Target, the FKBP-type PPIase domain of Coxiella burnetii trigger factor: DDRVIIDFEGTLDGKPFERGSAKDFQLELGSKRMIAGFEEGIEGMKPGESKALDITFPADYPSEDLAGKAAVFNITLQKVMAPELP

Starting binder, an antibody Fv: VH: EVQLVESGGGLVKPGGSLRLSCAASGFIFVNDDMHWVRQTPEKRLEWVATIKHDGSETYFPDSVKGRFTISRDNAKNSLYLQMNSLRAEDTAVYYCARLDTNPDFPFEHYEDVWGQGTTVTVSS VL: DIVMTQTPLSLSVTPGQPASISCKSSQRLLDSYGLQNLNWYLQKPGQSPQLLIYYAYVRASGVPDRFSGSGSGTDFTLKISRVEAEDVGVYYCMQSLTTSYTFGGGTKVEIK

Predicted complex (target, then binder):
């Protein structure tokens, strides 16, 4: 699966949560590192494209403020890269 | 694969200086705060430095404040620890680490990344 | 700084038997999010520390369910329900409530 470089900003009820964002975040699609729905929402995006993605945090998420909550992630896809060979 | 590889350790006399390097790969270095943690010969773990993802802030415990400087080069995916006025108690294995302590970050699972460590010996 | 006190300093366990490690902090580790900012690490011989438990009781990815964490406030416990040979090493607790992270002194676990 491809590796992507994205920017994202997570909001809850329109308010950013301070550590819910990143720039130039490297993600291997298919790794399942991110919460459910996040990687799936990026599939099909083109470099330079931005998307607002609705994701609900797992009910048992460690952060009480986020657990079970519907968040919006504003994602910009910067680059798509081939998987790095061993 | 996510890796951190330290280098620059060695033997130095008290009062001397060393500069440690850490090469990062497999993750977006510019987005992560980075840390140095040392392990003494008695196997105690001690945090010694933090630098914010953009280099805007640095933090140190009193034991090293004023003697150690942390820096990063986001273009080279590299982290550095400049250690000056070294003392015998600074003898340790120094780990480069990304400590995963942000509860609001949207990970399914939280993970740290630690390097293999580089050994600094401060001895007469 | 927040002082982290681990007991015991060492633990010799018959294979298959349970083990329990205590970590006490000099102040409460509960944050405004309702999370207990206490992590557990295992350092196996010749290896770097690896995360076992975060927020007092959440197992890190790939950590067997024989490891469990509990506790709140200032008193925390790591339990291994049945110790296996691969569990030998030094266990550390760490508080992440403040940016001045501090570790417990470590507990060495051996198989007898």
């Amino acid at each position: 699966d491809d590796r992507v470089i994205i920017d994202f900003e997570g909001t809850l009820d329109g308010k950013p949560f301070e550590r819910g964002s990143a720039k130039d975040f490297q993600l291997e699609l298919g790794s399942k590192r991110m919460i459910a729905g996040f990687e799936e929402g990026i599939e099909g995006m083109k470099p330079g494209e931005s998307k607002a993605l609705d994701i609900t945090f797992p009910a048992d998420y460690p952060s009480e403020d986020l657990a079970g909550k519907a968040a919006v992630f504003n994602i910009t896809l910067q680059k798509v890269m081939a998987p790095e060979l061993p | 694969e996510v890796q951190l590889v330290e280098s620059g350790g060695g033997l130095v006399k008290p009062g001397g200086s060393l500069r440690l390097s850490c090469a990062a790969s497999g993750f977006i270095f510019v987005n992560d705060d980075m840390h140095w943690v040392r392990q003494t010969p008695e196997k105690r773990l001690e945090w010694v430095a933090t630098i914010k993802h953009d280099g805007s802030e640095t933090y140190f415990p009193d034991s090293v404040k004023g003697r150690f400087t942390i820096s990063r080069d986001n273009a080279k995916n590299s982290l550095y620890l400049q250690m000056n006025s070294l003392r015998a108690e600074d003898t340790a294995v120094y780990y480069c680490a990304r400590l995963d302590t942000n509860p609001d970050f949207p990970f399914e699972h939280y993970e740290d990344v630690w390097g293999q460590g580089t050994t600094v010996t401060v001895s007469s | 700084d927040i002082v982290m006190t681990q007991t015991p300093l060492s633990l010799s366990v018959t294979p298959g038997q349970p083990a329990s490690i205590s970590c006490k902090s000099s102040q409460r580790l509960l944050d405004s999010y309702g999370l207990q900012n206490l992590n557990w690490y295992l350092q196996k011989p010749g290896q770097s520390p690896q995360l076992l438990i975060y927020y007092a009781y959440v197992r890190a990815s790939g950590v067997p369910d024989r490891f469990s964490g509990s506790g709140s406030g200032t008193d925390f416990t790591l339990k291994i329900s049945r110790v296996e040979a691969e569990d030998v090493g030094v266990y550390y607790c760490m508080q992440s409530l403040t940016t001045s992270y501090t570790f417990g002194g470590g507990t060495k676990v051996e198989i007898k």

Binder residues carry the prefix H: (heavy chain) or L: (light chain) and are numbered sequentially along each chain; residues without a prefix belong to the target. All structures and outcomes were computational predictions for the interface, and none was measured.

The site combined hydrophobic residues, among them F8, F25, M34, I35, Y61 and F73, with two loop arginines, R19 and R33. In the starting design, CDR-H3 laid H:F105, H:P106 and H:F107 against the hydrophobic surface, while H:P106 and H:E108 made main-chain hydrogen bonds with I35 and R33, respectively. CDR-H1 met the strand carrying F25 and Q26, and the light chain rested against P62 and S63. Each variant was built on and compared with the best design so far, termed the reference.

H:F27R + H:P103I ranked lower than the starting design. H:F27 in CDR-H1 had made no persistent target contact, and H:P103 in CDR-H3 had only grazed R19, Y61, S63 and L66. The variant could not be placed reliably on the target, so the contacts did not explain the result.

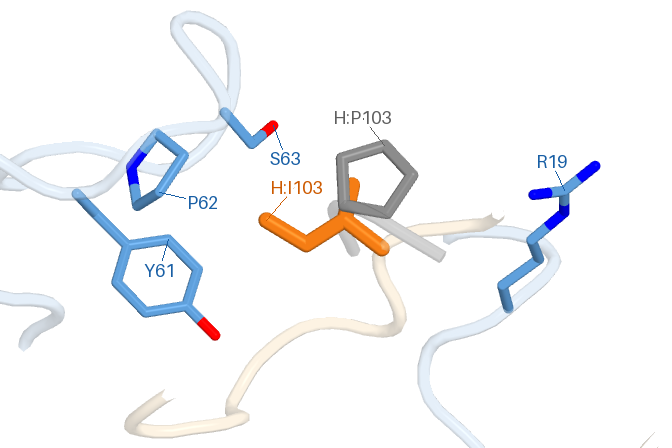
H:P103I is overlaid on the earlier design's pose near R19, Y61, P62 and S63, with the old side chain gray, the new one orange and target residues blue. Only one of the repeated predictions is pictured each time, with dashes for its possible hydrogen bonds; the text counts only contacts that most of the models share.

H:I28T + H:D104F was predicted to weaken binding. H:I28 in CDR-H1 had lain against Q26, and H:D104 in CDR-H3 against R19 and L66. The variant's position on the target was uncertain, and neither substitution could be singled out. The starting design remained the reference.

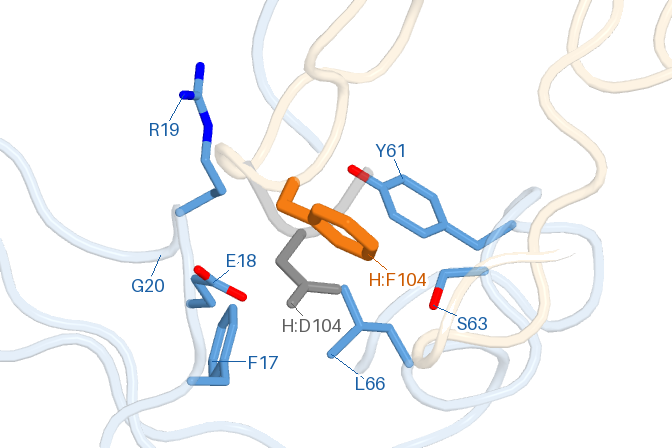
H:D104F is shown with F17, E18, R19, Y61 and L66.

H:D104L + H:P106V was predicted to boost binding and became the reference. H:L104 stayed against R19 and contacted F25 in place of L66. H:V106 kept F8, M34, F73 and the main-chain bond to I35, while trading its packing against I35 for F38. H:F105 now leaned on Y61 but lost its backbone bond to it, and the salt bridge from H:D100 to R33 disappeared. A better fit of aliphatic side chains among the target's phenylalanines plausibly outweighed these polar losses, although the two contributions were not separated.

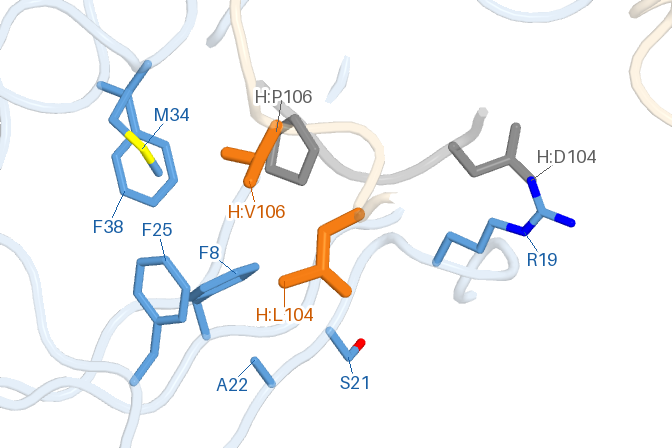
H:D104L + H:P106V is shown with F8, R19, F25, M34 and F38.

H:N31S + L:Y57M gave a predicted loss. In CDR-H1, serine preserved the asparagine's hydrogen bond to the Q26 backbone but not its packing against F25 and Q26. Neither residue at L:57, in CDR-L2, engaged the target consistently. Elsewhere, H:I28 gained contact with E28 and H:Y110 lost its hydrogen bond to Y61. Poorer coverage of the strand by the shorter side chain was a possible cause, though the light-chain substitution may also have mattered.

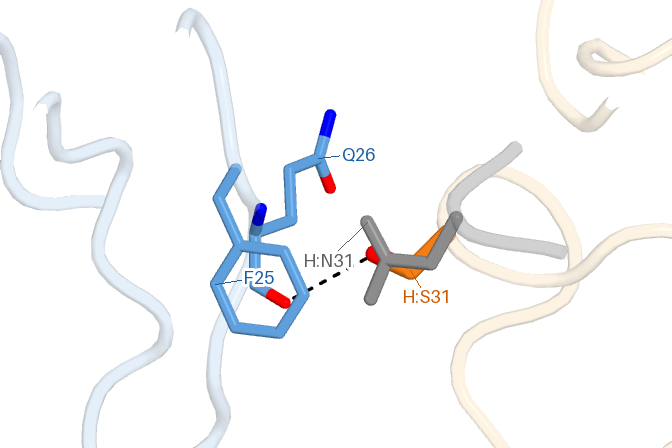
H:N31S is shown beside F25 and Q26.

H:V106L + H:E108D left predicted affinity about the same and was not retained. Leucine kept the valine's partners and added packing against I35, while H:F105 gained F17. Aspartate made the same main-chain bond with R33 as glutamate had. The hydrophobic pocket thus seemed to accept a slightly larger aliphatic residue, and neither acid at H:108 formed a salt bridge with the target.

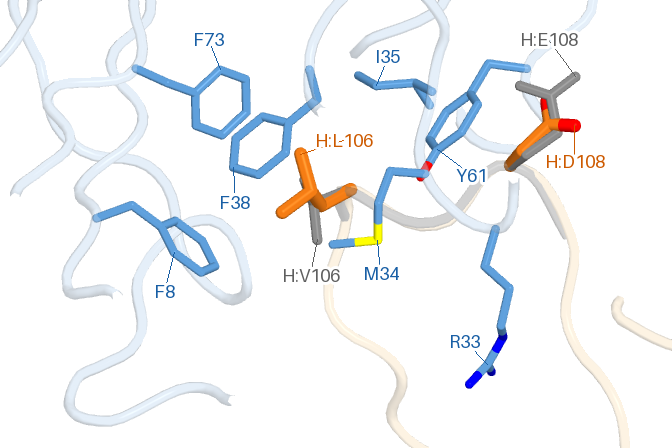
H:V106L + H:E108D is shown with F8, R33, M34, I35, F38 and F73.

H:P103D + H:L104I ranked lower. Aspartate, like proline, only brushed R19 and formed no salt bridge with it. Isoleucine kept F25 but exchanged R19 for F8. R19 lost its hydrogen bond with H:N102 and paired with L:D31. Either the branching of isoleucine close to the backbone or the replacement of a rigid proline by an acid could have changed how the loop met R19.

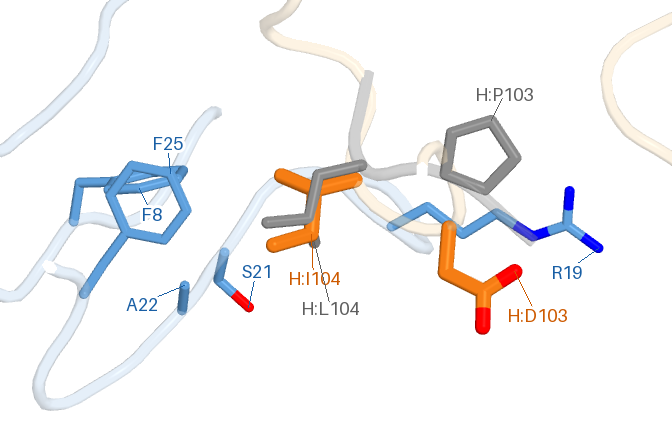
H:P103D + H:L104I is shown with F8, R19, S21, A22 and F25.

L:Y33F made no appreciable difference to predicted binding, and tyrosine was kept. Both rings at this CDR-L1 position lay against E18, and the phenylalanine's backbone also hydrogen-bonded to S63. The hydroxyl group appeared dispensable in this background.

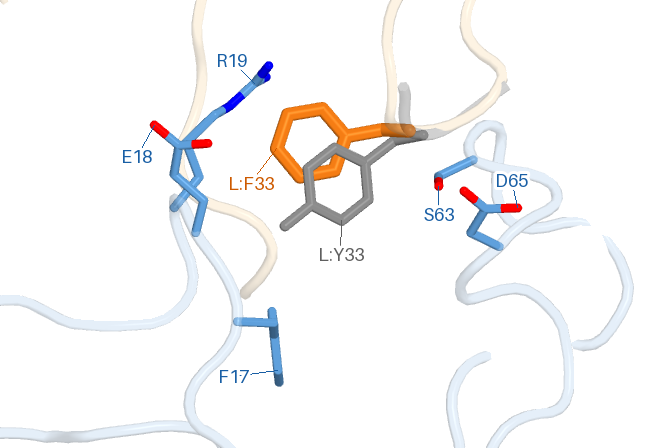
L:Y33F is shown near F17, E18, R19, S63 and D65.

H:N102D + H:Y110Q ranked about level with the reference and was not carried forward. At H:102, the hydrogen bond to R19 became a salt bridge, with packing preserved. Further along CDR-H3, glutamine gave up the tyrosine's hydrogen bond to Y61 and found no lasting partner. The two effects may each have been small or may have cancelled.

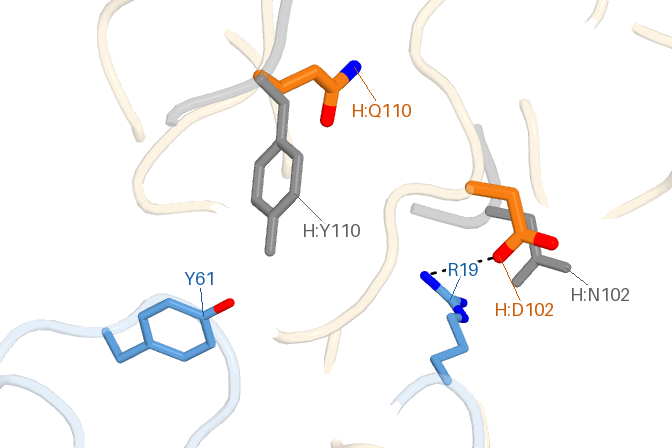
H:N102D + H:Y110Q is shown with R19 and Y61.

H:F105P was predicted to diminish binding. Phenylalanine had contacted R19, Y61 and L66 and shared a main-chain hydrogen bond with R19. Proline reached F17 and F57 and made a backbone bond to Y61, but lost both the packing against Y61 and the bond with R19. In addition, H:L104 left F25, and H:F107 and H:Y110 lost their bonds to Y61. Proline has no aromatic ring or amide hydrogen and restricts the backbone, so it probably unsettled the loop more than new light-chain contacts with E18 and L66 could offset.

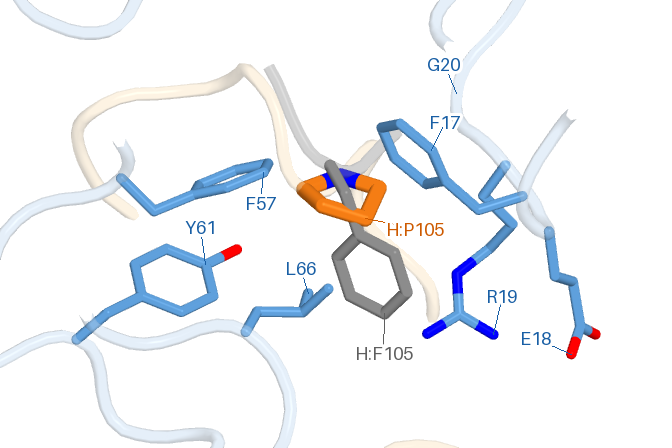
H:F105P is shown among F17, R19, F57, Y61 and L66.

For H:F105Y + H:E108V, predicted affinity was lower. Tyrosine kept the phenylalanine's contacts and added F17, F57 and a hydrogen bond to R19. Valine retained the main-chain bond with R33 and added packing against R33, M34 and I35. These richer contacts did not account for the loss. Placing a hydroxyl in largely nonpolar surroundings may have carried a cost, but this pair did not isolate it.

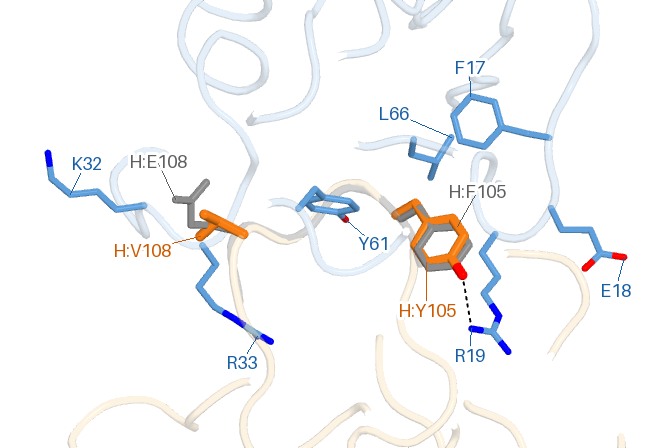
H:F105Y + H:E108V is shown with F17, R19, R33, Y61 and L66.

H:P103R + H:E108V was predicted to strengthen binding, and both substitutions entered the reference. Where proline had skimmed R19, the backbone of H:R103 hydrogen-bonded to it, although the new positive charge lay close to R33. Valine again covered R33, M34 and I35, a surface that seemed suited to a nonpolar side chain. H:F105 gained F17 and F57, and R19 bonded to L:Y55 instead of H:N102. Because H:E108V had now appeared in both a loss and a gain, tyrosine at H:105 became the likelier cause of that loss, but the valine's own contribution remained unresolved.

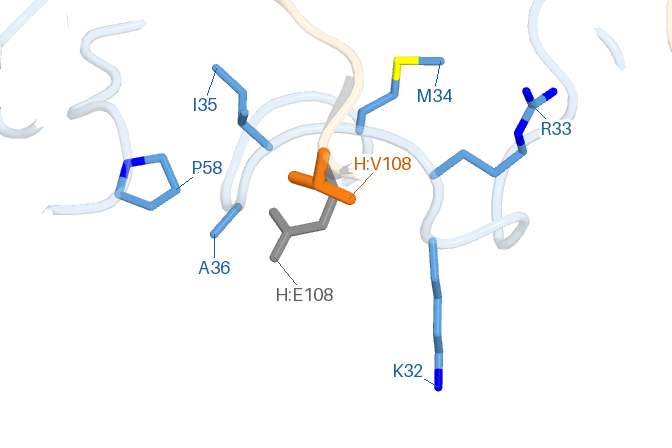
H:E108V is shown with K32, R33, M34, I35 and A36.

H:N31L resulted in a predicted loss. Leucine still touched Q26 but lacked the asparagine's contact with F25 and its hydrogen bond to the Q26 backbone. H:I28 also came away from Q26, and L:Y55 lost its bond to R19. As with serine at this position, the lower ranking coincided with loss of F25, suggesting that fit against the strand mattered more than hydrophobicity.

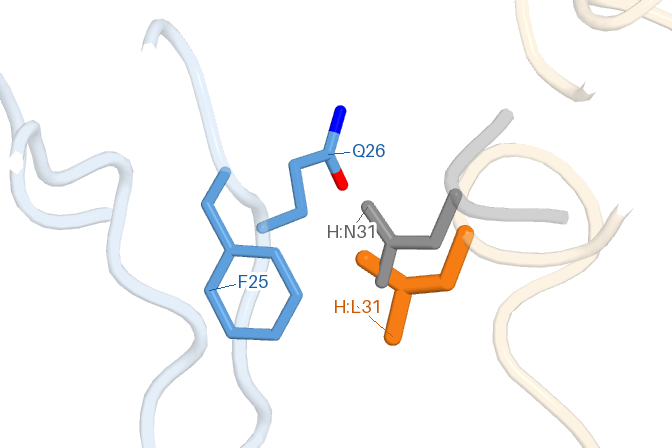
H:N31L is shown beside F25 and Q26.

H:L104G was predicted to weaken binding. Leucine had spanned R19 and F25, whereas glycine made only marginal contact with R19. A salt bridge formed between L:D31 and R19, and L:Y33 lost a hydrogen bond to E18. This single substitution supported a role for the leucine side chain, probably in covering F25 and the aliphatic part of R19, although glycine may also have loosened the loop.

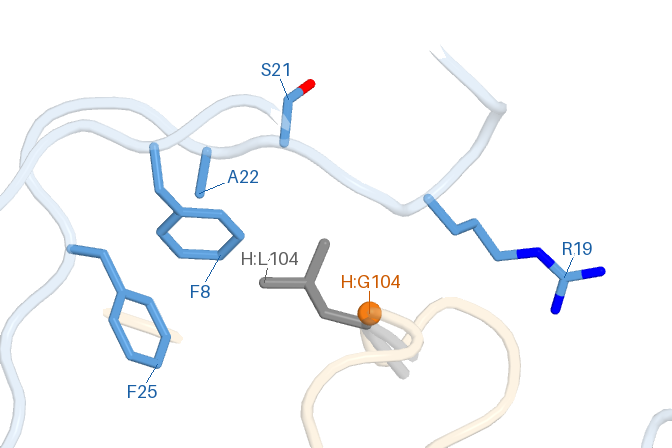
H:L104G is shown with F8, R19, S21, A22 and F25.

H:R103E + H:F105N ranked far lower. H:R103 had bonded to R19 through its backbone, and H:F105 had nestled among F17, R19, F57, Y61 and L66, with backbone bonds to R19 and Y61. No dependable binding arrangement emerged for the variant. Replacing that ring with a small polar amide was a plausible cause, but its effect could not be distinguished from that of the charge reversal at H:103.

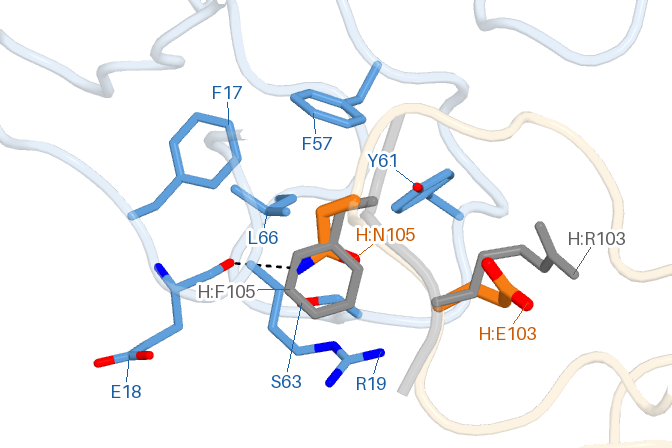
H:R103E + H:F105N is shown with F17, E18, R19, F57, Y61 and L66.

H:Y110Q gave a predicted gain and became the reference. In the preceding reference the tyrosine had only grazed R19 and Y61, and glutamine made no sustained contact. Next to it, however, H:E111 formed a salt bridge with R33, while L:Y33 lost a hydrogen bond to E18. The benefit was therefore probably indirect. The same substitution had been neutral alongside H:N102D, when the tyrosine still had a hydrogen bond to Y61 to lose, so its value appeared to depend on context.

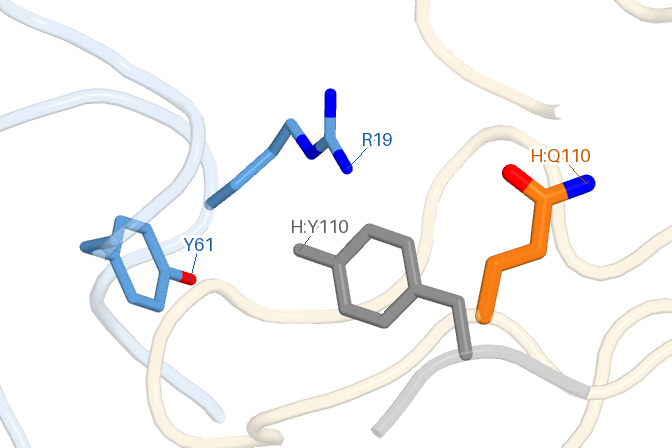
H:Y110Q is shown with R19 and Y61.

H:I28D + H:N102I was predicted to diminish binding sharply. Aspartate turned the isoleucine's packing against R3 into a salt bridge and stayed against Q26. At H:102, a faint contact with R19 became a backbone hydrogen bond. However, H:R103 lost its own bond to R19, and the salt bridge between H:E111 and R33 broke. This rearrangement around the target arginines may have outweighed the gains, which also included new contacts by H:V108 and L:Y33 and the separation of H:R103 from R33. Neither substitution was tested alone.

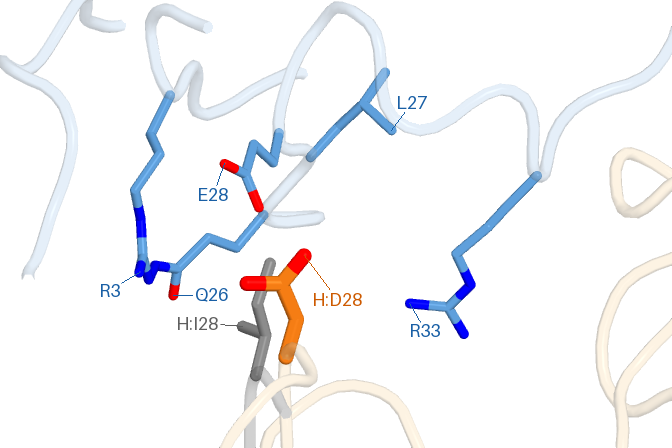
H:I28D is shown near R3, Q26, E28 and R33.

With H:N31T, predicted affinity was essentially unchanged, and asparagine was retained. Threonine lost the hydrogen bond to the Q26 backbone but stayed against both F25 and Q26. Serine had kept that bond and leucine had not, yet both had lost F25 in lower-ranking variants. Contact with F25 therefore seemed more important than the hydrogen bond.

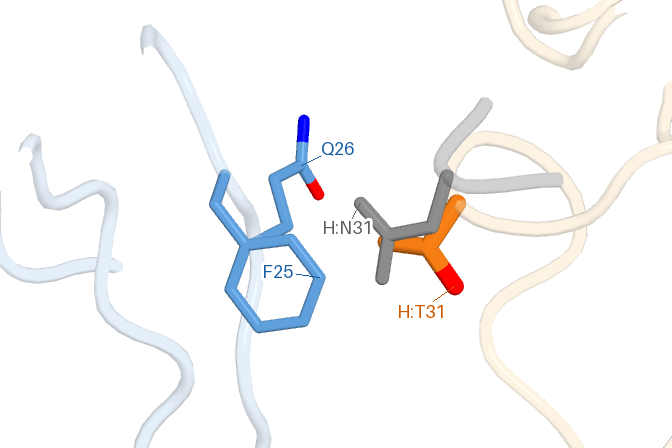
H:N31T is shown beside F25 and Q26.

H:V106P + L:Y33L produced a large predicted loss. The restored proline matched the valine's contacts with F8, M34, F38 and F73 and its main-chain bond with I35. Leucine at L:33 still met E18 and S63 but lacked the tyrosine's hydrogen bond to the E18 backbone, and H:V108 gained packing against R33. These modest changes did not explain the size of the effect. Backbone strain from proline and removal of the aromatic ring at L:33 were both possible causes.

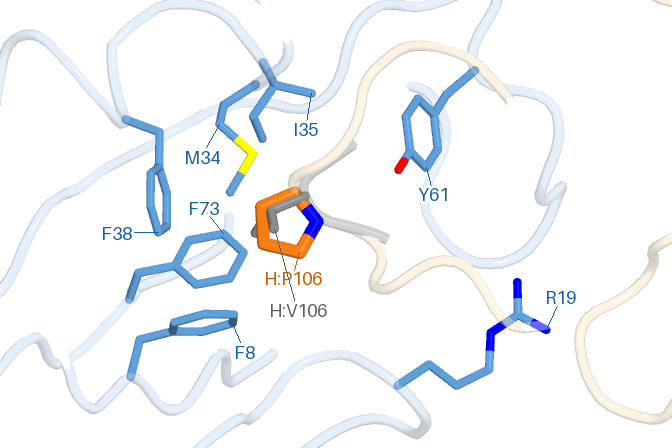
H:V106P is shown among F8, M34, I35, F38 and F73.

The best design overall carried H:P103R + H:D104L + H:P106V + H:E108V + H:Y110Q. It ranked far higher than the starting design, and its interface was predicted with confidence.

Final sequence: VH: EVQLVESGGGLVKPGGSLRLSCAASGFIFVNDDMHWVRQTPEKRLEWVATIKHDGSETYFPDSVKGRFTISRDNAKNSLYLQMNSLRAEDTAVYYCARLDTNRLFVFVHQEDVWGQGTTVTVSS VL: DIVMTQTPLSLSVTPGQPASISCKSSQRLLDSYGLQNLNWYLQKPGQSPQLLIYYAYVRASGVPDRFSGSGSGTDFTLKISRVEAEDVGVYYCMQSLTTSYTFGGGTKVEIK

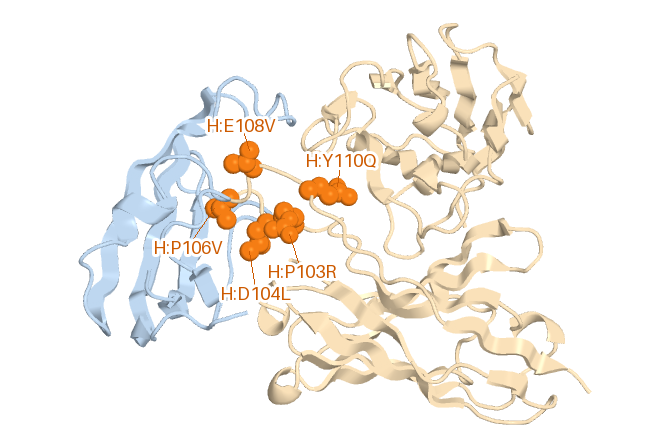
The whole final complex is shown with the target pale blue, the binder pale orange and the side chains that differ from the start as orange spheres.

Overall, the predictions favored a hydrophobic CDR-H3 stretch from H:104 to H:108, held by backbone hydrogen bonds to R19, R33, I35 and Y61. The preferred arrangement had leucine at H:104 across R19 and F25, phenylalanine at H:105 among F17, F57, Y61 and L66, and valine at H:106 against F8, M34, F38 and F73, where leucine was also tolerated. H:F107, which was never varied, covered F25, R33 and M34, and H:V108 extended the nonpolar surface over M34 and I35. That valine entered together with H:R103, so the two were supported only as a pair.

Around this core, the predictions favored a compact residue able to reach F25 at H:31 (asparagine or threonine) and glutamine at H:110, with H:E111 paired to R33. Either tyrosine or phenylalanine was accepted at L:33. They disfavored glycine at H:104, proline at H:105 and leucine at H:31, each tested alone. Less directly, paired substitutions argued against polar groups at H:105, acids at H:103, a return to proline at H:106 and changes that disturbed the bonds to R19 and R33. An added salt bridge or extra contact was not in itself enough to raise predicted affinity.